# Nanobody variants against a GIY-YIG domain-containing protein

The nanobody covers a largely hydrophobic surface of the GIY-YIG domain-containing protein, formed by strands, adjoining loops and helices, with charged residues on one helical segment. All structures and effects on binding are computed rather than measured, so they may be mistaken.

Target: MGERAASHPNGCRVGLLMYYAYLLLCADGSLYAGYTDELLKRLSNHNAGHGAKYTKGRLPVSLVYWEAFETKSQAMRRECAIKKLKRAEKLALIREKEADN

Starting nanobody: QVQLQESGGGLVQPGGSLRLSCAASGFTLSYDFMSWVRQAPGEGREWVSSIRGDRGFTYYADSVKGRFTIARDNVKNTLYLLMDSLKSDDTAVYYCARGGPIEDDYTWSWGQGTQVTVSS

Structure prediction before any mutation:
Amino acid sequence: MGERAASHPNGCRVGLLMYYAYLLLCADGSLYAGYTDELLKRLSNHNAGHGAKYTKGRLPVSLVYWEAFETKSQAMRRECAIKKLKRAEKLALIREKEADN
Amino acid sequence: QVQLQESGGGLVQPGGSLRLSCAASGFTLSYDFMSWVRQAPGEGREWVSSIRGDRGFTYYADSVKGRFTIARDNVKNTLYLLMDSLKSDDTAVYYCARGGPIEDDYTWSWGQGTQVTVSS
Repeated sequence: MGERAASHPNGCRVGLLMYYAYLLLCADGSLYAGYTDELLKRLSNHNAGHGAKYTKGRLPVSLVYWEAFETKSQAMRRECAIKKLKRAEKLALIREKEADN
Repeated sequence: QVQLQESGGGLVQPGGSLRLSCAASGFTLSYDFMSWVRQAPGEGREWVSSIRGDRGFTYYADSVKGRFTIARDNVKNTLYLLMDSLKSDDTAVYYCARGGPIEDDYTWSWGQGTQVTVSS
């Protein structure tokens, strides 16, 4: 009776965890920078009012930019760099990403 | 100019279904970040669902997962929200919203809303 769960020959455990630095467009027109390891879940949490104090009062938010990194430190450093950009520079990133899409 | 026009709301019994439409003009829907947002009487705005135009990724609030489906028709430049298994808590004005470019900047554009009423 023992049903052995036959592990499938796809023994590759896809555990490649990516980290993201991203920009959100808030309802008041402001741009919010963040980082995460679960981009879609984070976006959903922001819109549900469980993301960040800044965005909670500025809903809805849309994801307008992201970059993927292999490490958390890389994503965090990029987030910090993005936060220091002027609005025009953030918009330039968004427009470059739009062309990639 | 960007315009969004919602339609398809109405009065429906609990357990019923509705399909909301949002006709878009002044931009190409397929490349933008589009959302449905609702506002019940006396409450703030509540995000419902979004679709990202470039890859068609869809996102749902927990309160509507499994019951609502966001979709788009790029030929008609129209966004849809298919609502099934409606509950009284779904009663609200539903807005179509676009987070994307207007001229040299980015902002949110809103429709006028369509009323959905779920009552026994």

Initially, the binder's CDR1 and CDR2 meet target Leu40, Leu43 and Leu63, while CDR3 reaches from target Leu25 and Pro60 to the helix bearing Arg87, Arg95 and Glu98. Each variant is built on and compared with the baseline, the best design so far. All edits are in the binder.

## CDR1, CDR2 and the edge of CDR3

F33D+P101R ranks worse. Binder Phe33 in CDR1 rests against target Leu43, Ser62 and Leu63, whereas Pro101 in CDR3 has no stable contact. The variant cannot be placed reliably, but a carboxylate beside leucines is a plausible cost.

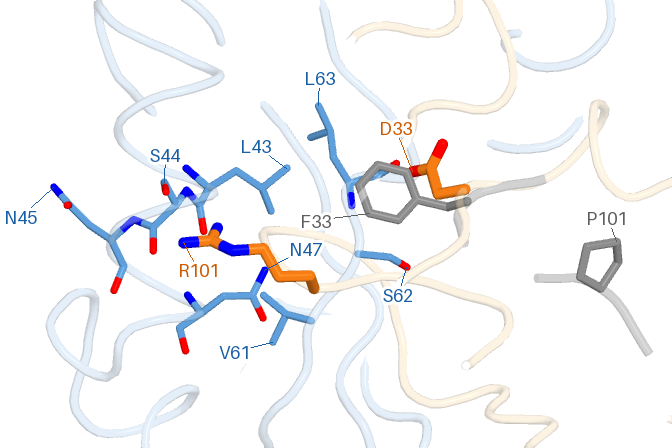
F33D+P101R overlaid on the baseline pose near target Leu43, Ser62 and Leu63, with old side chains gray, new ones orange and target residues blue. Throughout, dashed lines are the polar contacts of just the one model drawn; the text follows the consensus of the predictions, so the two can differ.

D54Q+E103W ranks about the same and is not kept. Asp54 in CDR2 and Glu103 in CDR3 only graze target Asn101 and Arg95, respectively, and neither replacement finds a lasting partner.

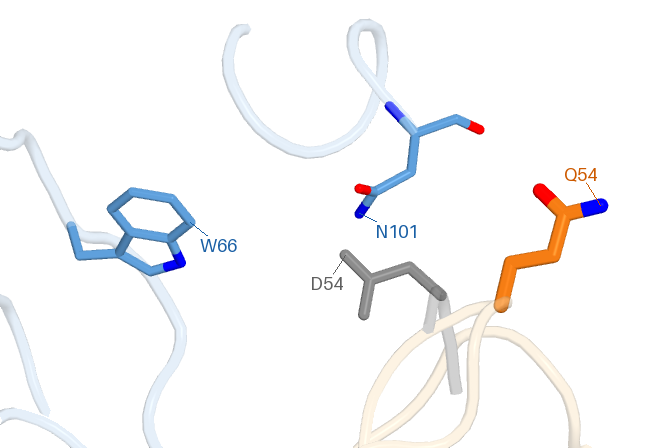
D54Q with target Trp66 and Asn101.

The predicted effect of F33S+Y106D is negative. Besides removing the CDR1 ring, it replaces Tyr106 in CDR3, which lies against target Leu25, Leu91 and Ile94 and hydrogen-bonds to Glu98. The new pose is uncertain, though lost hydrophobic packing is a likely cause.

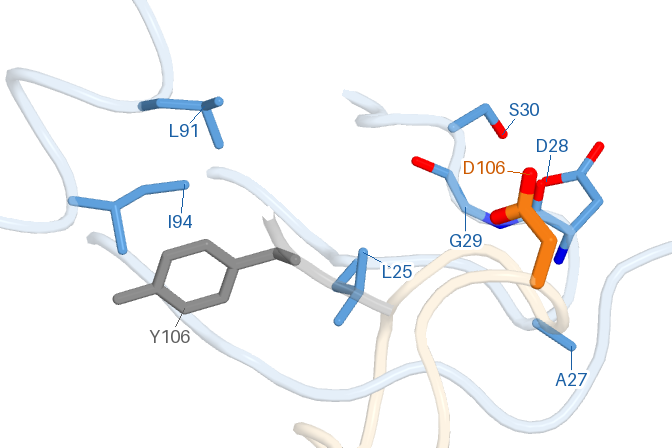
Y106D overlaid on the baseline pose near target Leu25, Leu91 and Ile94.

With Y31L+R52W, the modelled interface improves, and this becomes the baseline. Arg52 in CDR2 hydrogen-bonds to the target's Leu63 backbone; tryptophan instead covers target Leu40, Leu63 and Trp66, a nonpolar patch suited to its ring. Position 31 in CDR1 has no stable contact either way, so R52W is the likelier contributor.

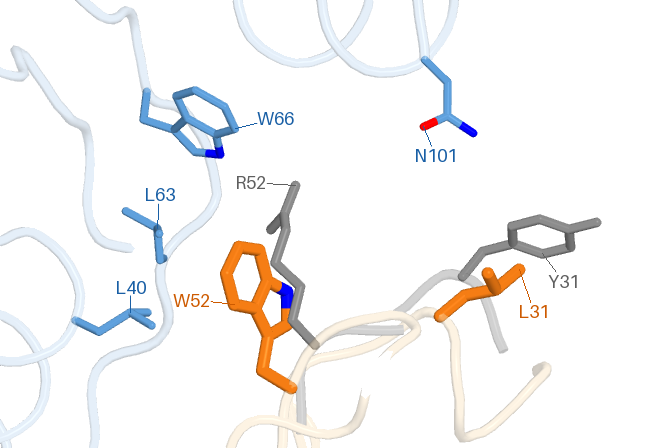
Y31L+R52W with target Leu40, Leu63 and Trp66.

## The target strands and neighboring helices

Y59G+W108D is computed to be strongly unfavorable. Tyr59 in CDR2 contacts target Leu43 and Ser44, while Trp108 in CDR3 spans target Leu25, Ala27 and Pro60 through Ser62 and hydrogen-bonds to the backbone. No reliable pose emerges, consistent with losing both aromatic surfaces.

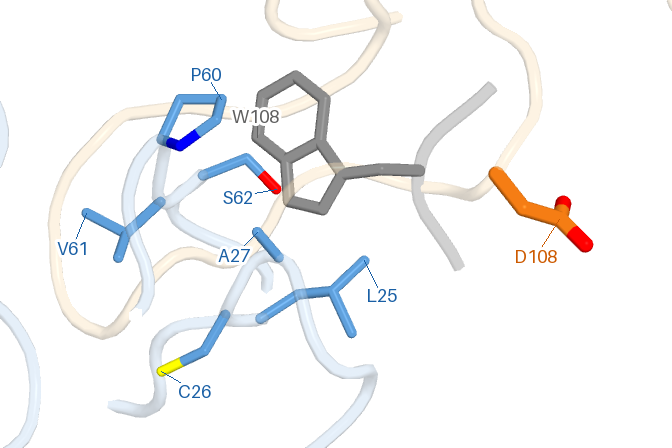
W108D overlaid on the baseline pose near target Leu25, Ala27 and Pro60.

F33N+T107G ranks far better and is carried forward. Binder Asn33 keeps the contact with target Ser62 but leaves Leu43, which binder Trp52 now reaches while also hydrogen-bonding to the target's Leu63 backbone. A smaller neighbor may let the tryptophan settle. Position 107 in CDR3 still only brushes target Leu25, but glycine could contribute through loop shape.

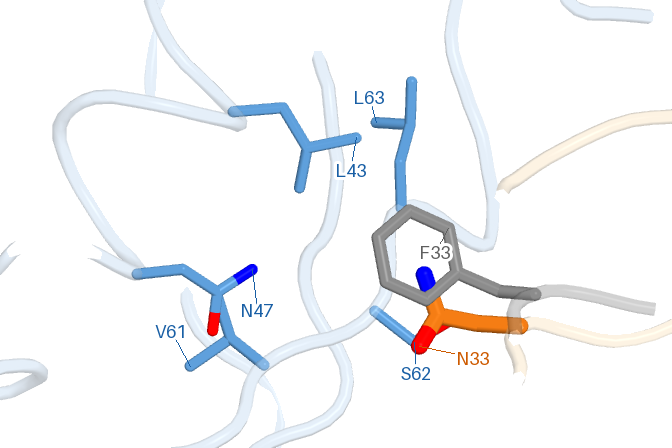
F33N with target Leu43, Ser62 and Leu63.

With D104N+G107M in CDR3, the modelled interaction gets much weaker. Binder Asp104 bonds to target Arg95 through its backbone, as asparagine also could. Methionine may crowd the loop near target Leu25, but the pose is too uncertain to tell.

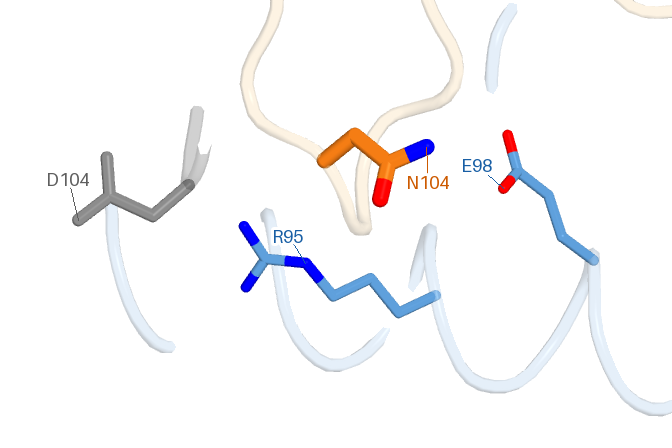
D104N overlaid on the baseline pose near target Arg95 and Glu98.

## The Leu63 patch and the charged helix of the target

W52L+P101R has a positive predicted effect and becomes the baseline. Binder Leu52 retains target Leu43 and Leu63 but gives up Gly2, Leu40 and the backbone hydrogen bond. Unlike proline, binder Arg101 reaches the target, forming a salt bridge with Glu98 and lying against Arg95 despite their like charges. This gain may outweigh the reduced packing.

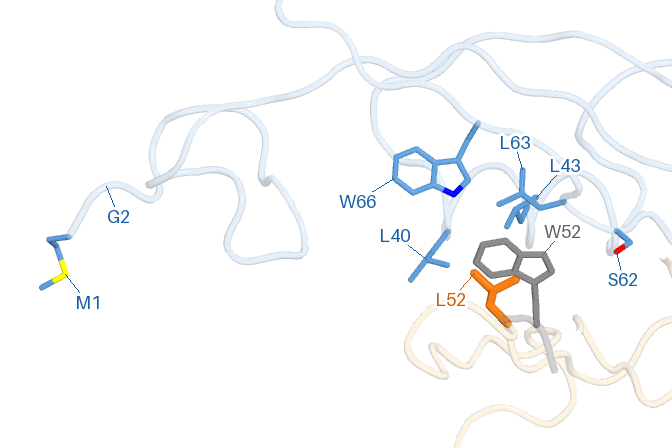
W52L with target Leu40, Leu43 and Leu63.

The modelled interface deteriorates sharply with L52S+G107M. Binder Ser52, small and polar, loses hold of target Leu43 and Leu63. Binder Met107, like glycine, merely skims target Leu25, so its bulk offers no evident compensation.

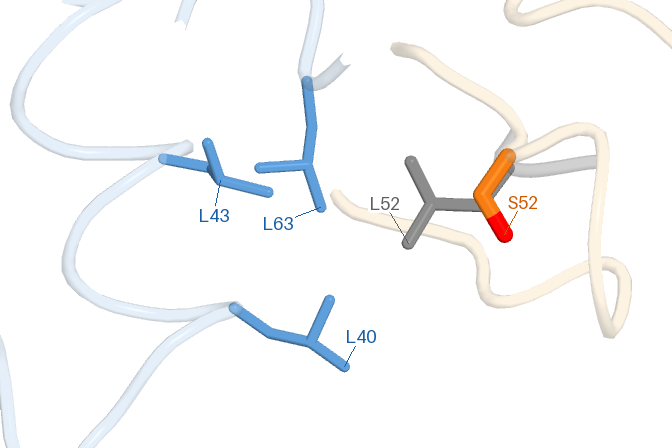
L52S with target Leu40, Leu43 and Leu63.

L31R+L52W ranks far worse. Binder Trp52 gains target Leu40 and Trp66 but leaves Leu43. Binder Arg31 now grazes target Glu98, and the salt bridges from binder Arg101 to target Glu98 and from binder Asp105 to target Arg87 disappear. The added positive charge may disturb these pairings.

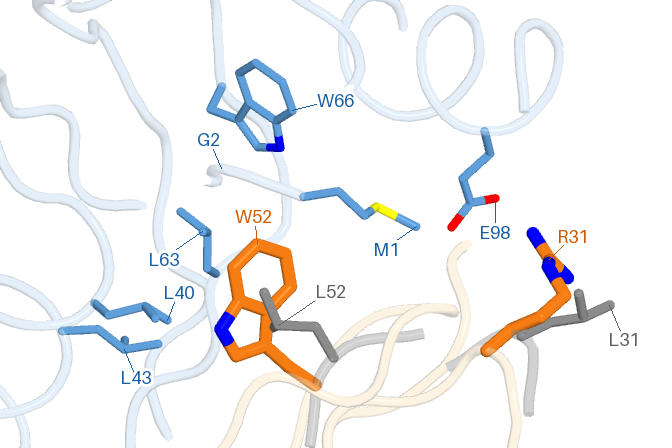
L31R+L52W with target Leu40, Leu63, Trp66 and Glu98.

L52W+G99A+G107A is computed to be favorable, giving a new baseline. Binder Trp52 keeps target Leu43 and Leu63 and adds Leu40, Trp66 and the Leu63 backbone hydrogen bond, this time with the salt bridges intact. In CDR3, Ala99 loses glycine's backbone bond to target Ser62, and both alanines touch the target only lightly, so any benefit from them is probably conformational.

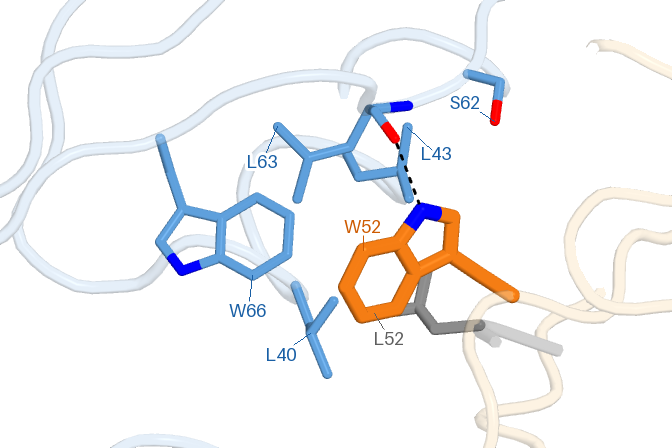
L52W with target Leu40, Leu43, Leu63 and Trp66.

## Across the CDR2 and CDR3 faces

For R55G+E103A, the predicted effect is negative. Neither position 55 in CDR2 nor 103 in CDR3 holds a steady target contact before or after, so the contacts leave this result unexplained.

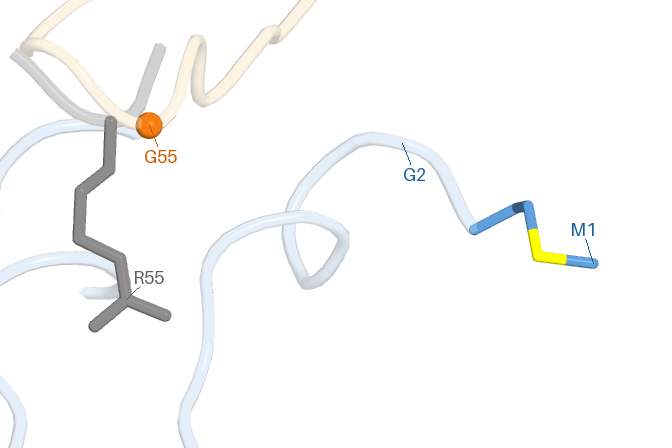
R55G with target Met1 and Gly2.

W52Y+G100F makes the modelled interaction much weaker. Binder Tyr52 preserves tryptophan's contacts except for target Trp66. In CDR3, Phe100 loses glycine's faint contact with target Leu25 and gains none. Its bulk may distort the loop, although the two effects cannot be separated.

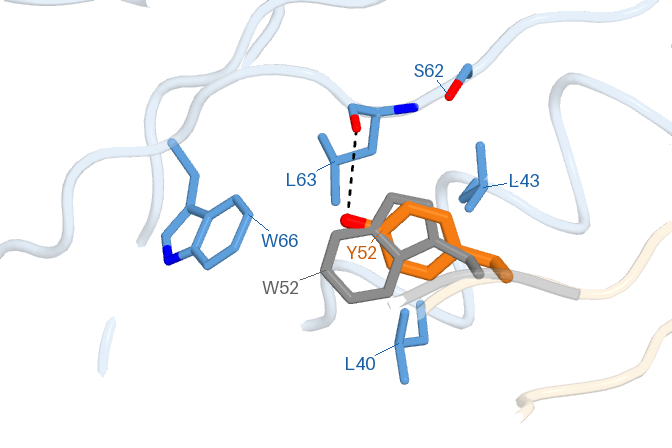
W52Y with target Leu40, Leu43, Leu63 and Trp66.

N33T+W52D+R101N is computed to be highly unfavorable. Binder Thr33 gains a hydrogen bond to target Ser62, but the charged Asp52 all but abandons the hydrophobic patch. Binder Asn101 also loses the salt bridge to target Glu98, and these losses together probably dominate.

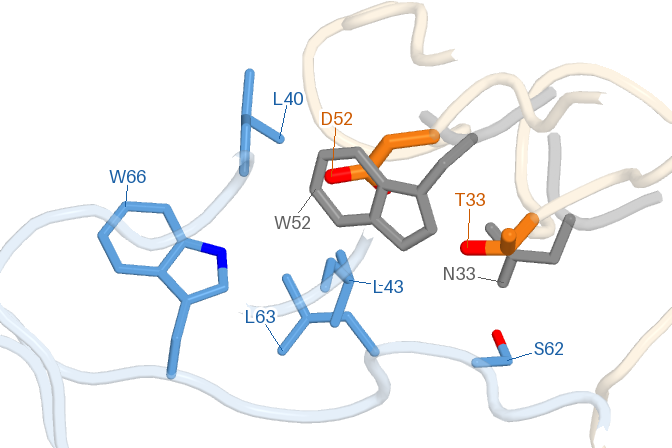
N33T+W52D with target Leu43, Ser62 and Leu63.

With N33Q+Y59K, the modelled interface deteriorates greatly. Binder Gln33 adds hydrogen bonds to target Val61 and Ser62, while binder Lys59 keeps target Ser44 but loses Leu43 and Asn47. Binder Trp52 also leaves target Leu63 and Trp66, possibly displaced by the longer glutamine.

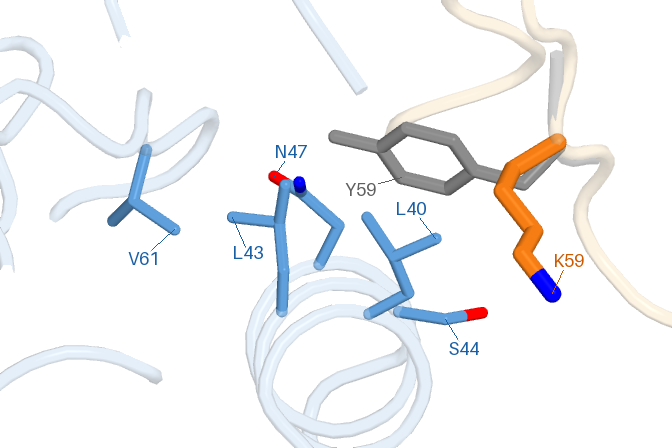
Y59K with target Leu43, Ser44 and Asn47.

W52F+D105R+W108F ranks worse. Both phenylalanines preserve the packing but lack the indole NH that bonds to the target backbone, at Leu63 for binder position 52 and at Leu25 and Cys26 for 108. Reversing the charge at CDR3 position 105 also removes the salt bridge to target Arg87.

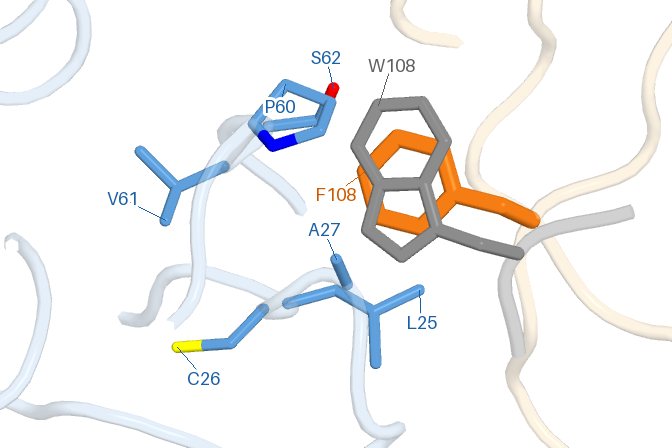
W108F with target Leu25, Cys26 and Pro60.

W52F+G56S has a negative predicted effect. Binder Phe52 exchanges target Trp66 for Pro9, and position 56 in CDR2 remains without a stable partner. Losing tryptophan's bond to the target's Leu63 backbone may matter, even though binder Asn33 now bonds there.

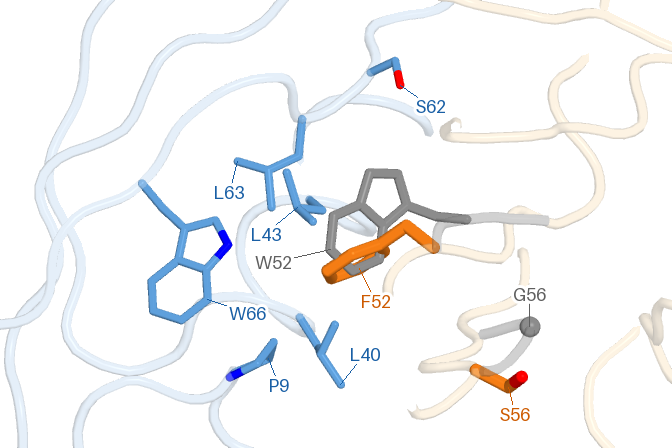
W52F+G56S with target Pro9, Leu63 and Trp66.

Y59L+Y106L leaves the modelled interaction about as strong as before and is not adopted. Binder Leu59 rests on target Leu40 and Leu43, and binder Leu106 on target Leu25, Leu31, Leu91 and Ile94. This nonpolar packing appears to offset the tyrosines' lost hydrogen bonds to target Asn47 and Glu98.

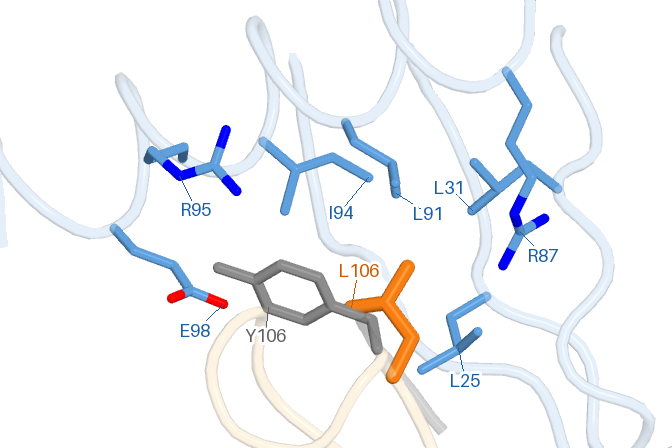
Y106L with target Leu25, Leu31, Leu91 and Ile94.

## The whole interface

The best design overall carries Y31L+F33N+R52W+G99A+P101R+T107A relative to the start. It ranks far better than the starting nanobody, and its interface is predicted with confidence.

Final nanobody: QVQLQESGGGLVQPGGSLRLSCAASGFTLSLDNMSWVRQAPGEGREWVSSIWGDRGFTYYADSVKGRFTIARDNVKNTLYLLMDSLKSDDTAVYYCARAGRIEDDYAWSWGQGTQVTVSS

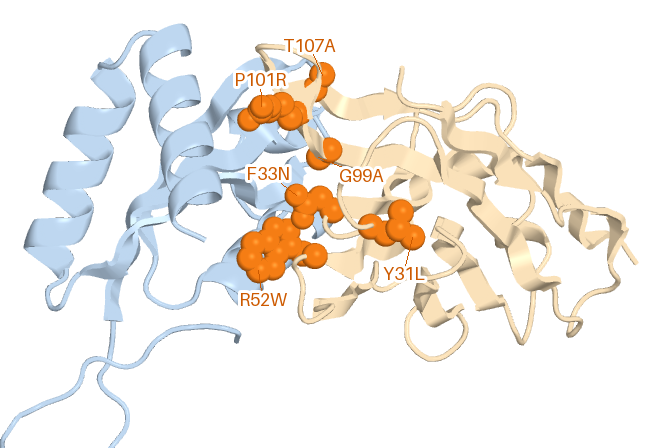
The final complex, with the target pale blue, the binder pale orange and side chains that differ from the start as orange spheres.

Because every variant combines edits, preferences at single positions are inferred. The predictions favor tryptophan at binder position 52, against target Leu40, Leu43, Leu63 and Trp66, and at 108, against target Leu25 and Pro60. Each pairs hydrophobic packing with hydrogen bonding to the target backbone. Binder positions 59 and 106 call for hydrophobic bulk, with leucines serving about as well as tyrosines. Binder Arg101 and Asp105 complement target Glu98 and Arg87, while framework Val37, Trp47 and Trp110 add packing.

Around these contacts, the predictions favor asparagine at binder position 33 and small residues at 99, 100 and 107. They argue against bulk at 100 or 107, arginine at 31 or 105, and charged or very small side chains at 52, 59, 106 and 108.